The target is a PIN domain nuclease from a Pseudomonadota toxin-antitoxin system.

Target sequence: MSEVLLDTCAVIWTGGGSEISDAARDRLNEARLGGERTHVSPFTAWELGILVSRGRLRLTRAPADWFEDYVARGEMSLAPLSARILAESSQLPGEPPGDPADRVIIATARSENLTIVTRDRLILRYAAEGHVRAMAC

Starting antibody Fv, numbered sequentially along each chain: VH: QVQLVQSGAEVKKPGASVKVSCKAFGYTFTNYGIHWVRQAPGQGLEWVGWINPKSGNTRYAQKFQGRVTMTRDTSISTAYMELSRLRSDDTAVYYCARVLPGPSVVFASWGQGTMVTVSS VL: DIQMTQSPSSVSASVGDRVTIACQASQYVLYMLNWYQQRPGKAPQLLIYKASNLQSGVPSRFSGSGSGTDFTLTINSLQPEDFATYYCQQYGYPQLTFGGGTKLEIK

Predicted complex (target, then binder):
């Protein structure tokens, strides 16, 4: 089983102390015991900012500061956000989600050989097609 | 006392493979990641990759992708690094290192190093 | 991959001097930066972790500072045993990288 990548929803849930599934919790705990780091995308910082600007999310700090604090406290690994990953997000095989943010997370996970931890039903359905690995949280 | 003891020096010809072992003492082997770092003579440090001894998950430096395999045997608390299709520029000391407790990648304990010489 | 640029590549200094070694990351790595000392013929040893935390047993004359992309290792009141090569290492990204090293020579 590969290392994990949190999508933005998973970051918000874990950063807010919300309950996640037993399977996701066990996988994250197992990773930390074995010295694995959990990965997050810098693109999540952009999503947090958009959600705040639209009134869909309330954070205790400015989005950039909140994200950096989250990453530092969790000692997360920053997944690369390269031009190649961004370009590949528009060329995903099968029936990928239409949302650009979902596509960037999927392309990142494919490029970096990561398993996405998410509640997004569209990401989970796309993973069932076999083009990316994902698990529900 | 955390201690990492590596296998002895190896001399190989180009095109061959080498497998270096790293036996861990003084801690619960499966609780800490094992990293491999090499140093060519007179050169700096270069990360080769990492293995999670509990799950067997690995990540390799892009330079070594396709040529390196990291494994472990949890029953004898030993990690292995195998490098194939050796070239003369693979001549280096290969270190295993264990991280500090927790998710940080901080190499607090190092093996003594294994010299691998690749020559015709 | 993240490039880690150390400067200077070498430095000569006298016992008692203050020495500063710089490390620059090509991309933002937060505080996920460590410093190591390597004496000739020996494995590296951890000095500083998470940019500024002194490892147990390391003399207080060593200190680290910085965040983001610019980091500094400082040795106050240089001692003869500080003759070594110093490396920075980032772990902000999945691909770990070391700086090229700074060789410290005692005059």

All structures and outcomes here are a model's predictions, untested by experiment.

## Round 1: light-chain L30I/G92A

Light-chain L30 rests against target E68 and V71, while G92 makes a backbone-to-backbone hydrogen bond with target L78. L30I/G92A brings a predicted gain and becomes the best design so far. Both new residues keep the same partners, and two heavy-chain residues lose interactions with target E36, so the contacts do not explain the gain.

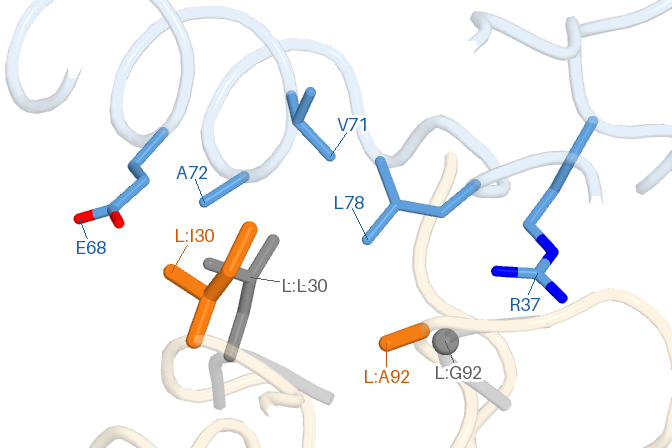
Light-chain L30I/G92A near target E68, V71 and L78, with old side chains gray, new ones orange and target residues blue. Here and below, any dashes link polar atoms that lie close in one sampled model; some don't hold up in repeat predictions, and the text doesn't count them.

## Round 2: heavy-chain N57Y, light-chain K50Y

Heavy-chain N57 hydrogen-bonds to target E36 and the M1 backbone; light-chain K50 forms a salt bridge with target E75. With tyrosine at both positions, the variant scores far below the best design so far and is dropped. Heavy-chain Y57 lies against target M1, S2, E3 and E36 and hydrogen-bonds to E3, but light-chain Y50 only grazes target A72. The lost charge pair may outweigh the added packing.

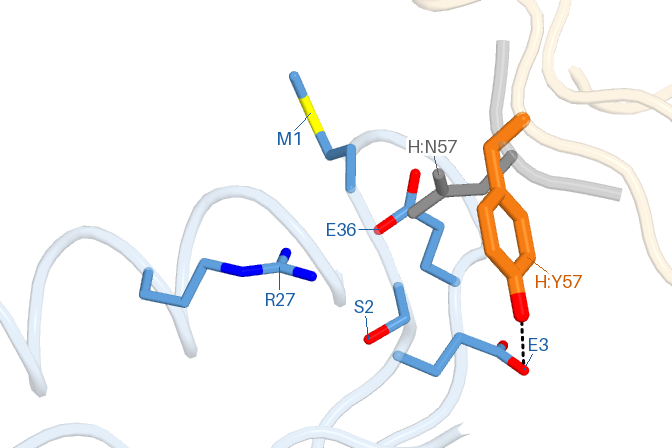
Heavy-chain N57Y beside target M1, S2, E3 and E36.

## Round 3: heavy-chain R59K, light-chain K50N

Heavy-chain R59 forms salt bridges with target E3 and E112 and hydrogen-bonds to the E112 backbone. Light-chain K50 pairs with target E75. Changing them to lysine and asparagine, respectively, gives a large predicted loss. The model cannot place this variant reliably, so its contacts are unknown, though disturbing two charged anchors is a plausible cause.

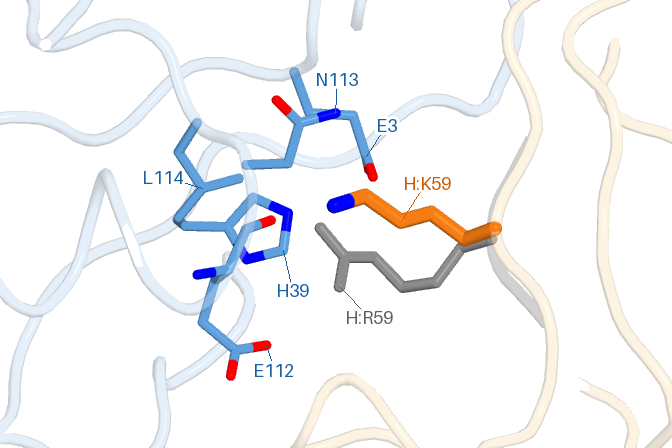
Heavy-chain R59K, laid onto the earlier design's pose, near target E3 and E112.

## Round 4: light-chain K50F

Here only light-chain K50, the partner of target E75, changes. K50F is predicted to weaken binding and is set aside. The phenylalanine merely brushes target A72, and the salt bridge disappears. This isolated change suggests that lysine's positive charge matters here, consistent with rounds 2 and 3.

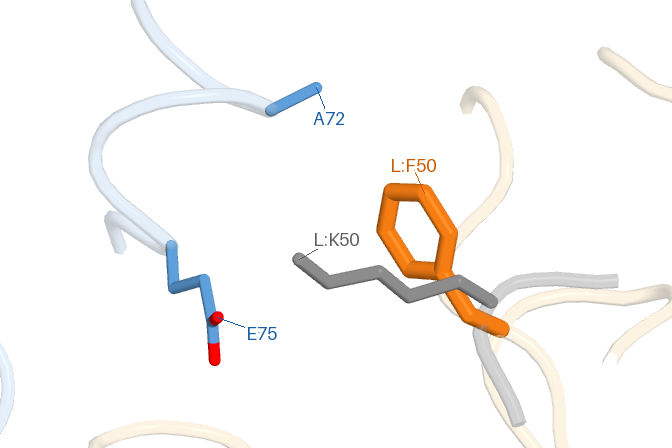
Light-chain K50F with target A72 and E75.

## Round 5: heavy-chain R59K, light-chain P94L

Heavy-chain R59K again alters the link to target E3 and E112, while light-chain P94L replaces a proline nestled against target H39 and P80. By the model, this variant is much less likely to bind. No dependable pose emerges, so contacts cannot tell us which change is responsible.

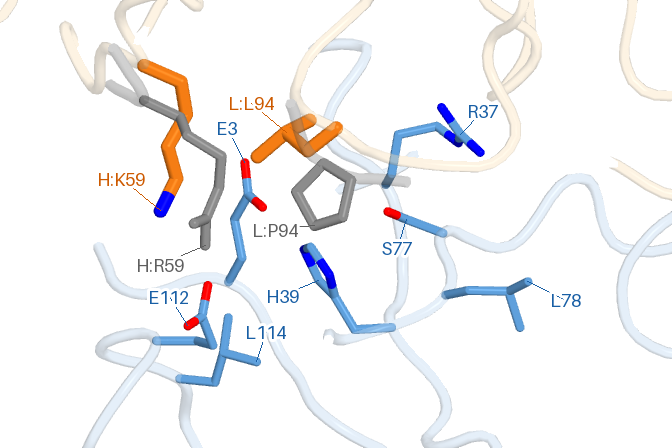
Light-chain P94L and heavy-chain R59K near target E3, H39 and E112.

## Round 6: light-chain Y91D/P94T

Light-chain Y91 lies against target R37, hydrogen-bonds to it through the backbone, and also bonds to target E75. Light-chain P94 touches target H39 and P80. Y91D/P94T is predicted to be severely damaging. Its pose is uncertain, but trading an aromatic ring for a negative charge near target E75 could contribute.

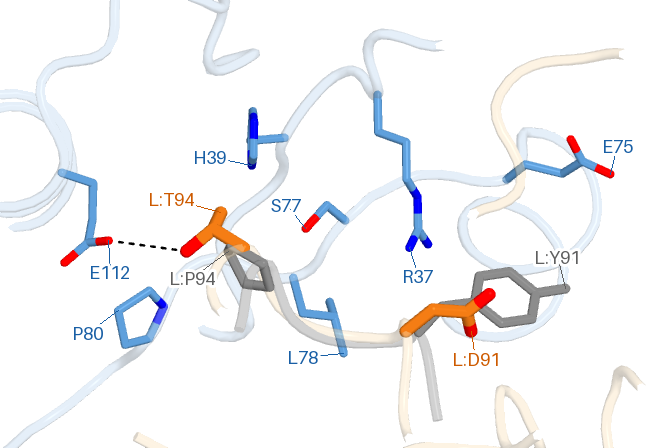
Light-chain Y91D/P94T among target R37, H39, E75 and P80.

## Round 7: heavy-chain S104G, light-chain P94L

Heavy-chain S104, which hydrogen-bonds to target E75, becomes glycine; light-chain P94, against target H39 and P80, becomes leucine. The pair scores below the round 1 design. The glycine bonds to target E75 through its backbone. The leucine keeps target H39 and adds a backbone hydrogen bond to S77, but loses P80. Backbone bonds to target G34 and R37 also vanish, perhaps because both changes loosen their loops.

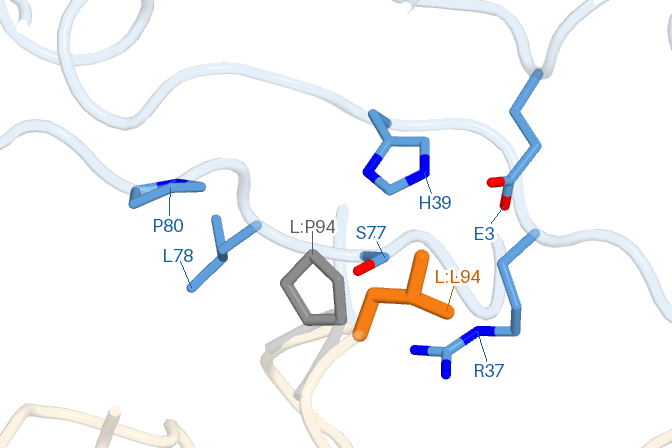
Light-chain P94L beside target H39, S77 and P80.

## Round 8: heavy-chain G33P/R59K

Heavy-chain G33 bonds backbone to backbone with target G34, and heavy-chain R59 bridges target E3 and E112. G33P/R59K produces a predicted loss, leaving the round 1 design in place. Proline touches target G35 but has no amide hydrogen to donate, and the G34 bond is gone. Lysine retains the bond to the target E112 backbone but neither salt bridge, possibly because it lacks arginine's broad charged group. Either loss could matter.

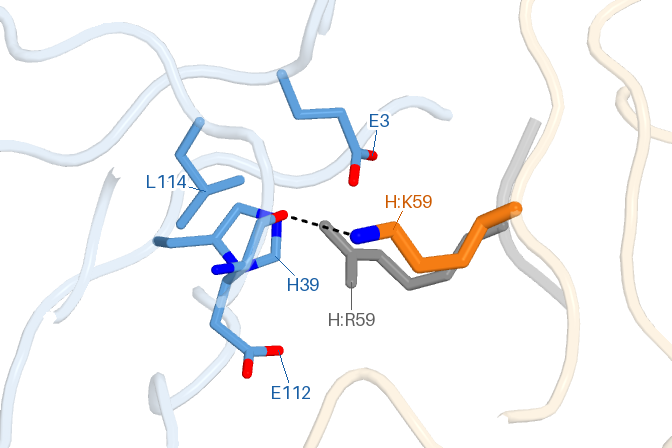
Heavy-chain R59K with target E3, H39 and E112.

## Round 9: light-chain Y31T

Light-chain Y31 leans on target A72. Y31T is predicted to strengthen binding and is carried forward. The threonine makes no lasting contact with the target, so no new interaction explains the gain. The bulky ring may simply have fitted poorly.

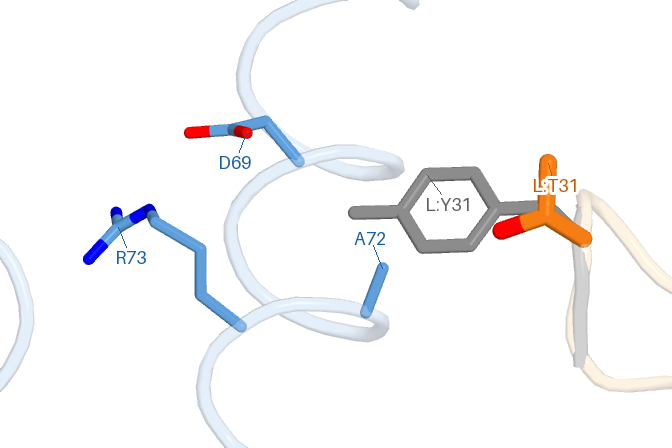
Light-chain Y31T near target D69, A72 and R73.

## Round 10: heavy-chain N31G, light-chain Y28K

Heavy-chain N31 skims target L33 and G34, while light-chain Y28 sits against target E68. Replacing them with glycine and lysine, respectively, is predicted to be advantageous, and both changes stay. The glycine only grazes target L33, whereas the lysine forms a salt bridge with E68. Elsewhere, heavy-chain S55 regains a hydrogen bond to target E36. The charge pair is a likely contributor, although neither change is tested alone.

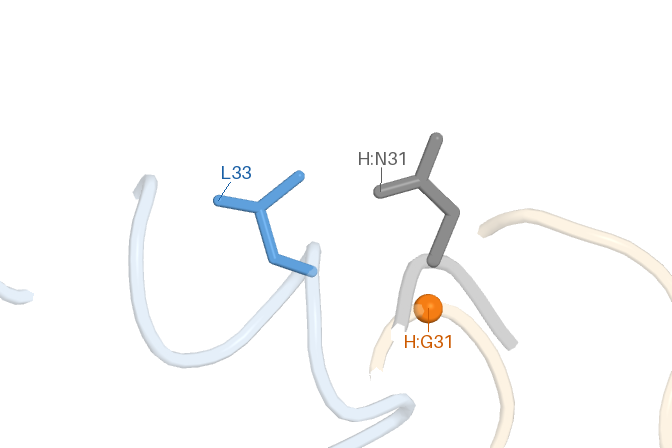
Heavy-chain N31G beside target L33.

## Round 11: light-chain M32F/P94K

Light-chain M32 contacts target V71 and E75, and light-chain P94 contacts target H39 and P80. M32F/P94K scores far below the best design so far and is discarded. Phenylalanine adds contact with target A72, while lysine exchanges the proline's packing for a salt bridge and hydrogen bond with target E112. However, heavy-chain G33 and R59 and light-chain Y91 each lose a hydrogen bond. The larger side chains may be unsettling established interactions.

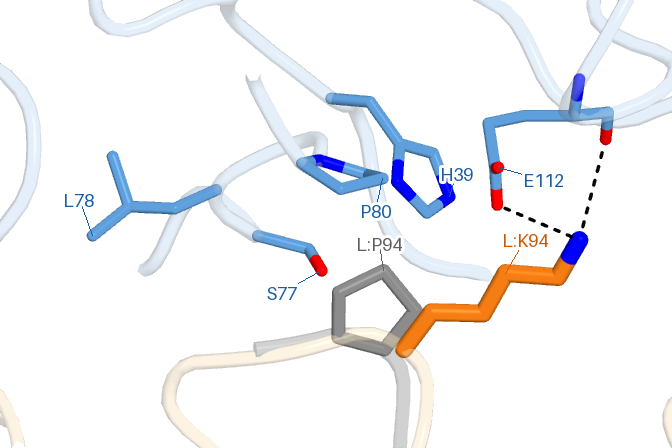
Light-chain P94K with target H39, P80 and E112.

## Round 12: heavy-chain S55Y, light-chain M32L

Heavy-chain S55, hydrogen-bonded to target E36, becomes tyrosine; light-chain M32, against target V71 and E75, becomes leucine. The result is more likely to bind, by the model, and becomes the best design so far. The tyrosine lies against target M1 and E30 and hydrogen-bonds to E30, while the leucine keeps only E75. Heavy-chain K54 gains a salt bridge with target E30, and heavy-chain G102 a backbone bond with target L33. These additions may outweigh contacts lost around target E36, but the two changes cannot be separated.

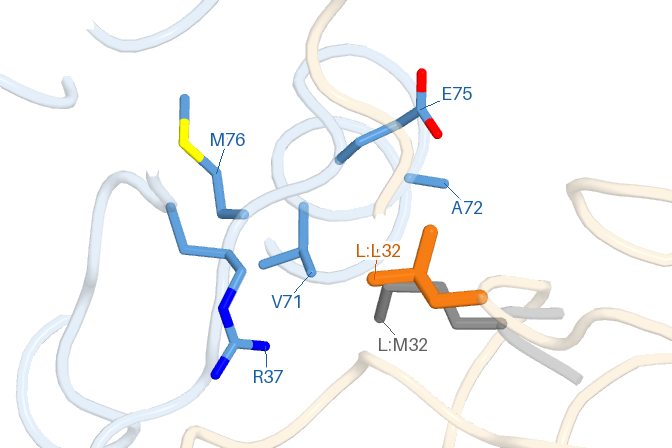
Light-chain M32L near target V71, A72 and E75.

## Round 13: heavy-chain W50H, light-chain A92Y

Heavy-chain W50 presses against target E3 and E36, and light-chain A92 shares a backbone hydrogen bond with target L78. Introducing histidine and tyrosine, respectively, is predicted to weaken binding greatly, so neither stays. Histidine hydrogen-bonds to target E3 and the G35 backbone. Tyrosine keeps the backbone bond and adds contacts with target V71, S77 and L78. Losing tryptophan's broad surface, along with backbone bonds to target L33 and G34, may cost more than these contacts return.

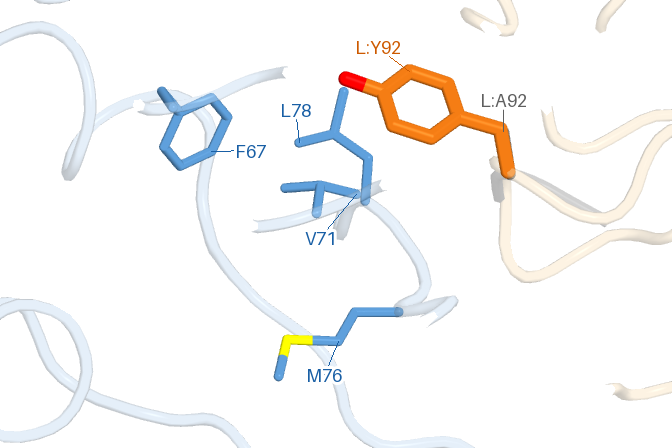
Light-chain A92Y among target F67, V71, M76 and L78.

## Round 14: heavy-chain G102E

Heavy-chain G102 bonds backbone to backbone with target L33. G102E is predicted to be tolerated, scoring about the same, and is not adopted. The glutamate finds no steady partner, but heavy-chain V99 and P101 now touch target G35 and L33, respectively, which may offset the lost bond.

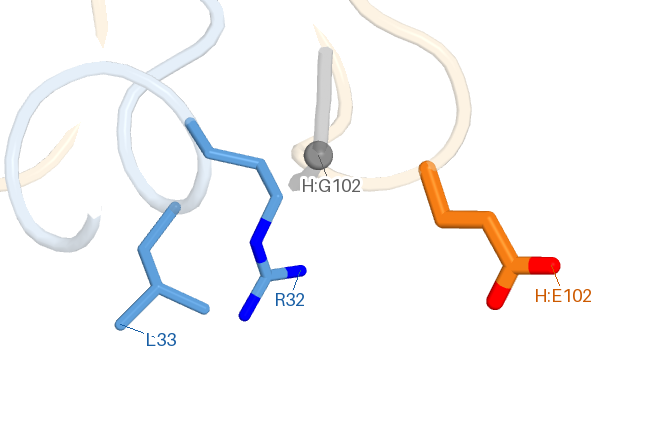
Heavy-chain G102E beside target R32 and L33.

## The resulting design

The best design overall comes from round 12 and scores far above the start. It carries heavy-chain N31G/S55Y and light-chain Y28K/L30I/Y31T/M32L/G92A.

Final sequence: VH: QVQLVQSGAEVKKPGASVKVSCKAFGYTFTGYGIHWVRQAPGQGLEWVGWINPKYGNTRYAQKFQGRVTMTRDTSISTAYMELSRLRSDDTAVYYCARVLPGPSVVFASWGQGTMVTVSS VL: DIQMTQSPSSVSASVGDRVTIACQASQKVITLLNWYQQRPGKAPQLLIYKASNLQSGVPSRFSGSGSGTDFTLTINSLQPEDFATYYCQQYAYPQLTFGGGTKLEIK

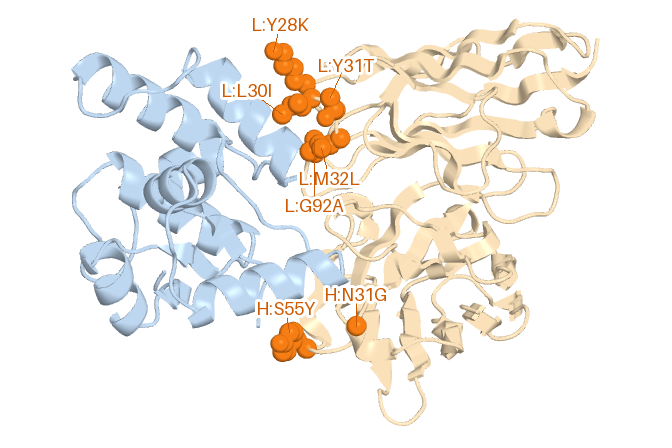
The final complex, with the target pale blue, the binder pale orange and side chains that differ from the start as orange spheres.

The predictions favor positive side chains facing the target's glutamates: heavy-chain R59 at E3 and E112, heavy-chain K54 at E30, and light-chain K28 at E68. They also favor light-chain K50, which in the final model rests against target E75 and hydrogen-bonds to the A72 backbone.

Around these charges, the preferred design uses aromatic rings at heavy-chain W50 and Y55 and light-chain Y91, aliphatic side chains at light-chain I30 and L32, and a compact threonine at light-chain 31. Small residues at heavy-chain G33 and light-chain A92 bond to the target's backbone, while light-chain P94 fits against target H39 and P80.

The predictions argue against removing the charge at light-chain 50. Every variant replacing heavy-chain G33, W50 or R59, or light-chain Y91 or P94, also scores lower, though always alongside a second change. Added bulk appears unhelpful when its new contacts come at the expense of these anchors.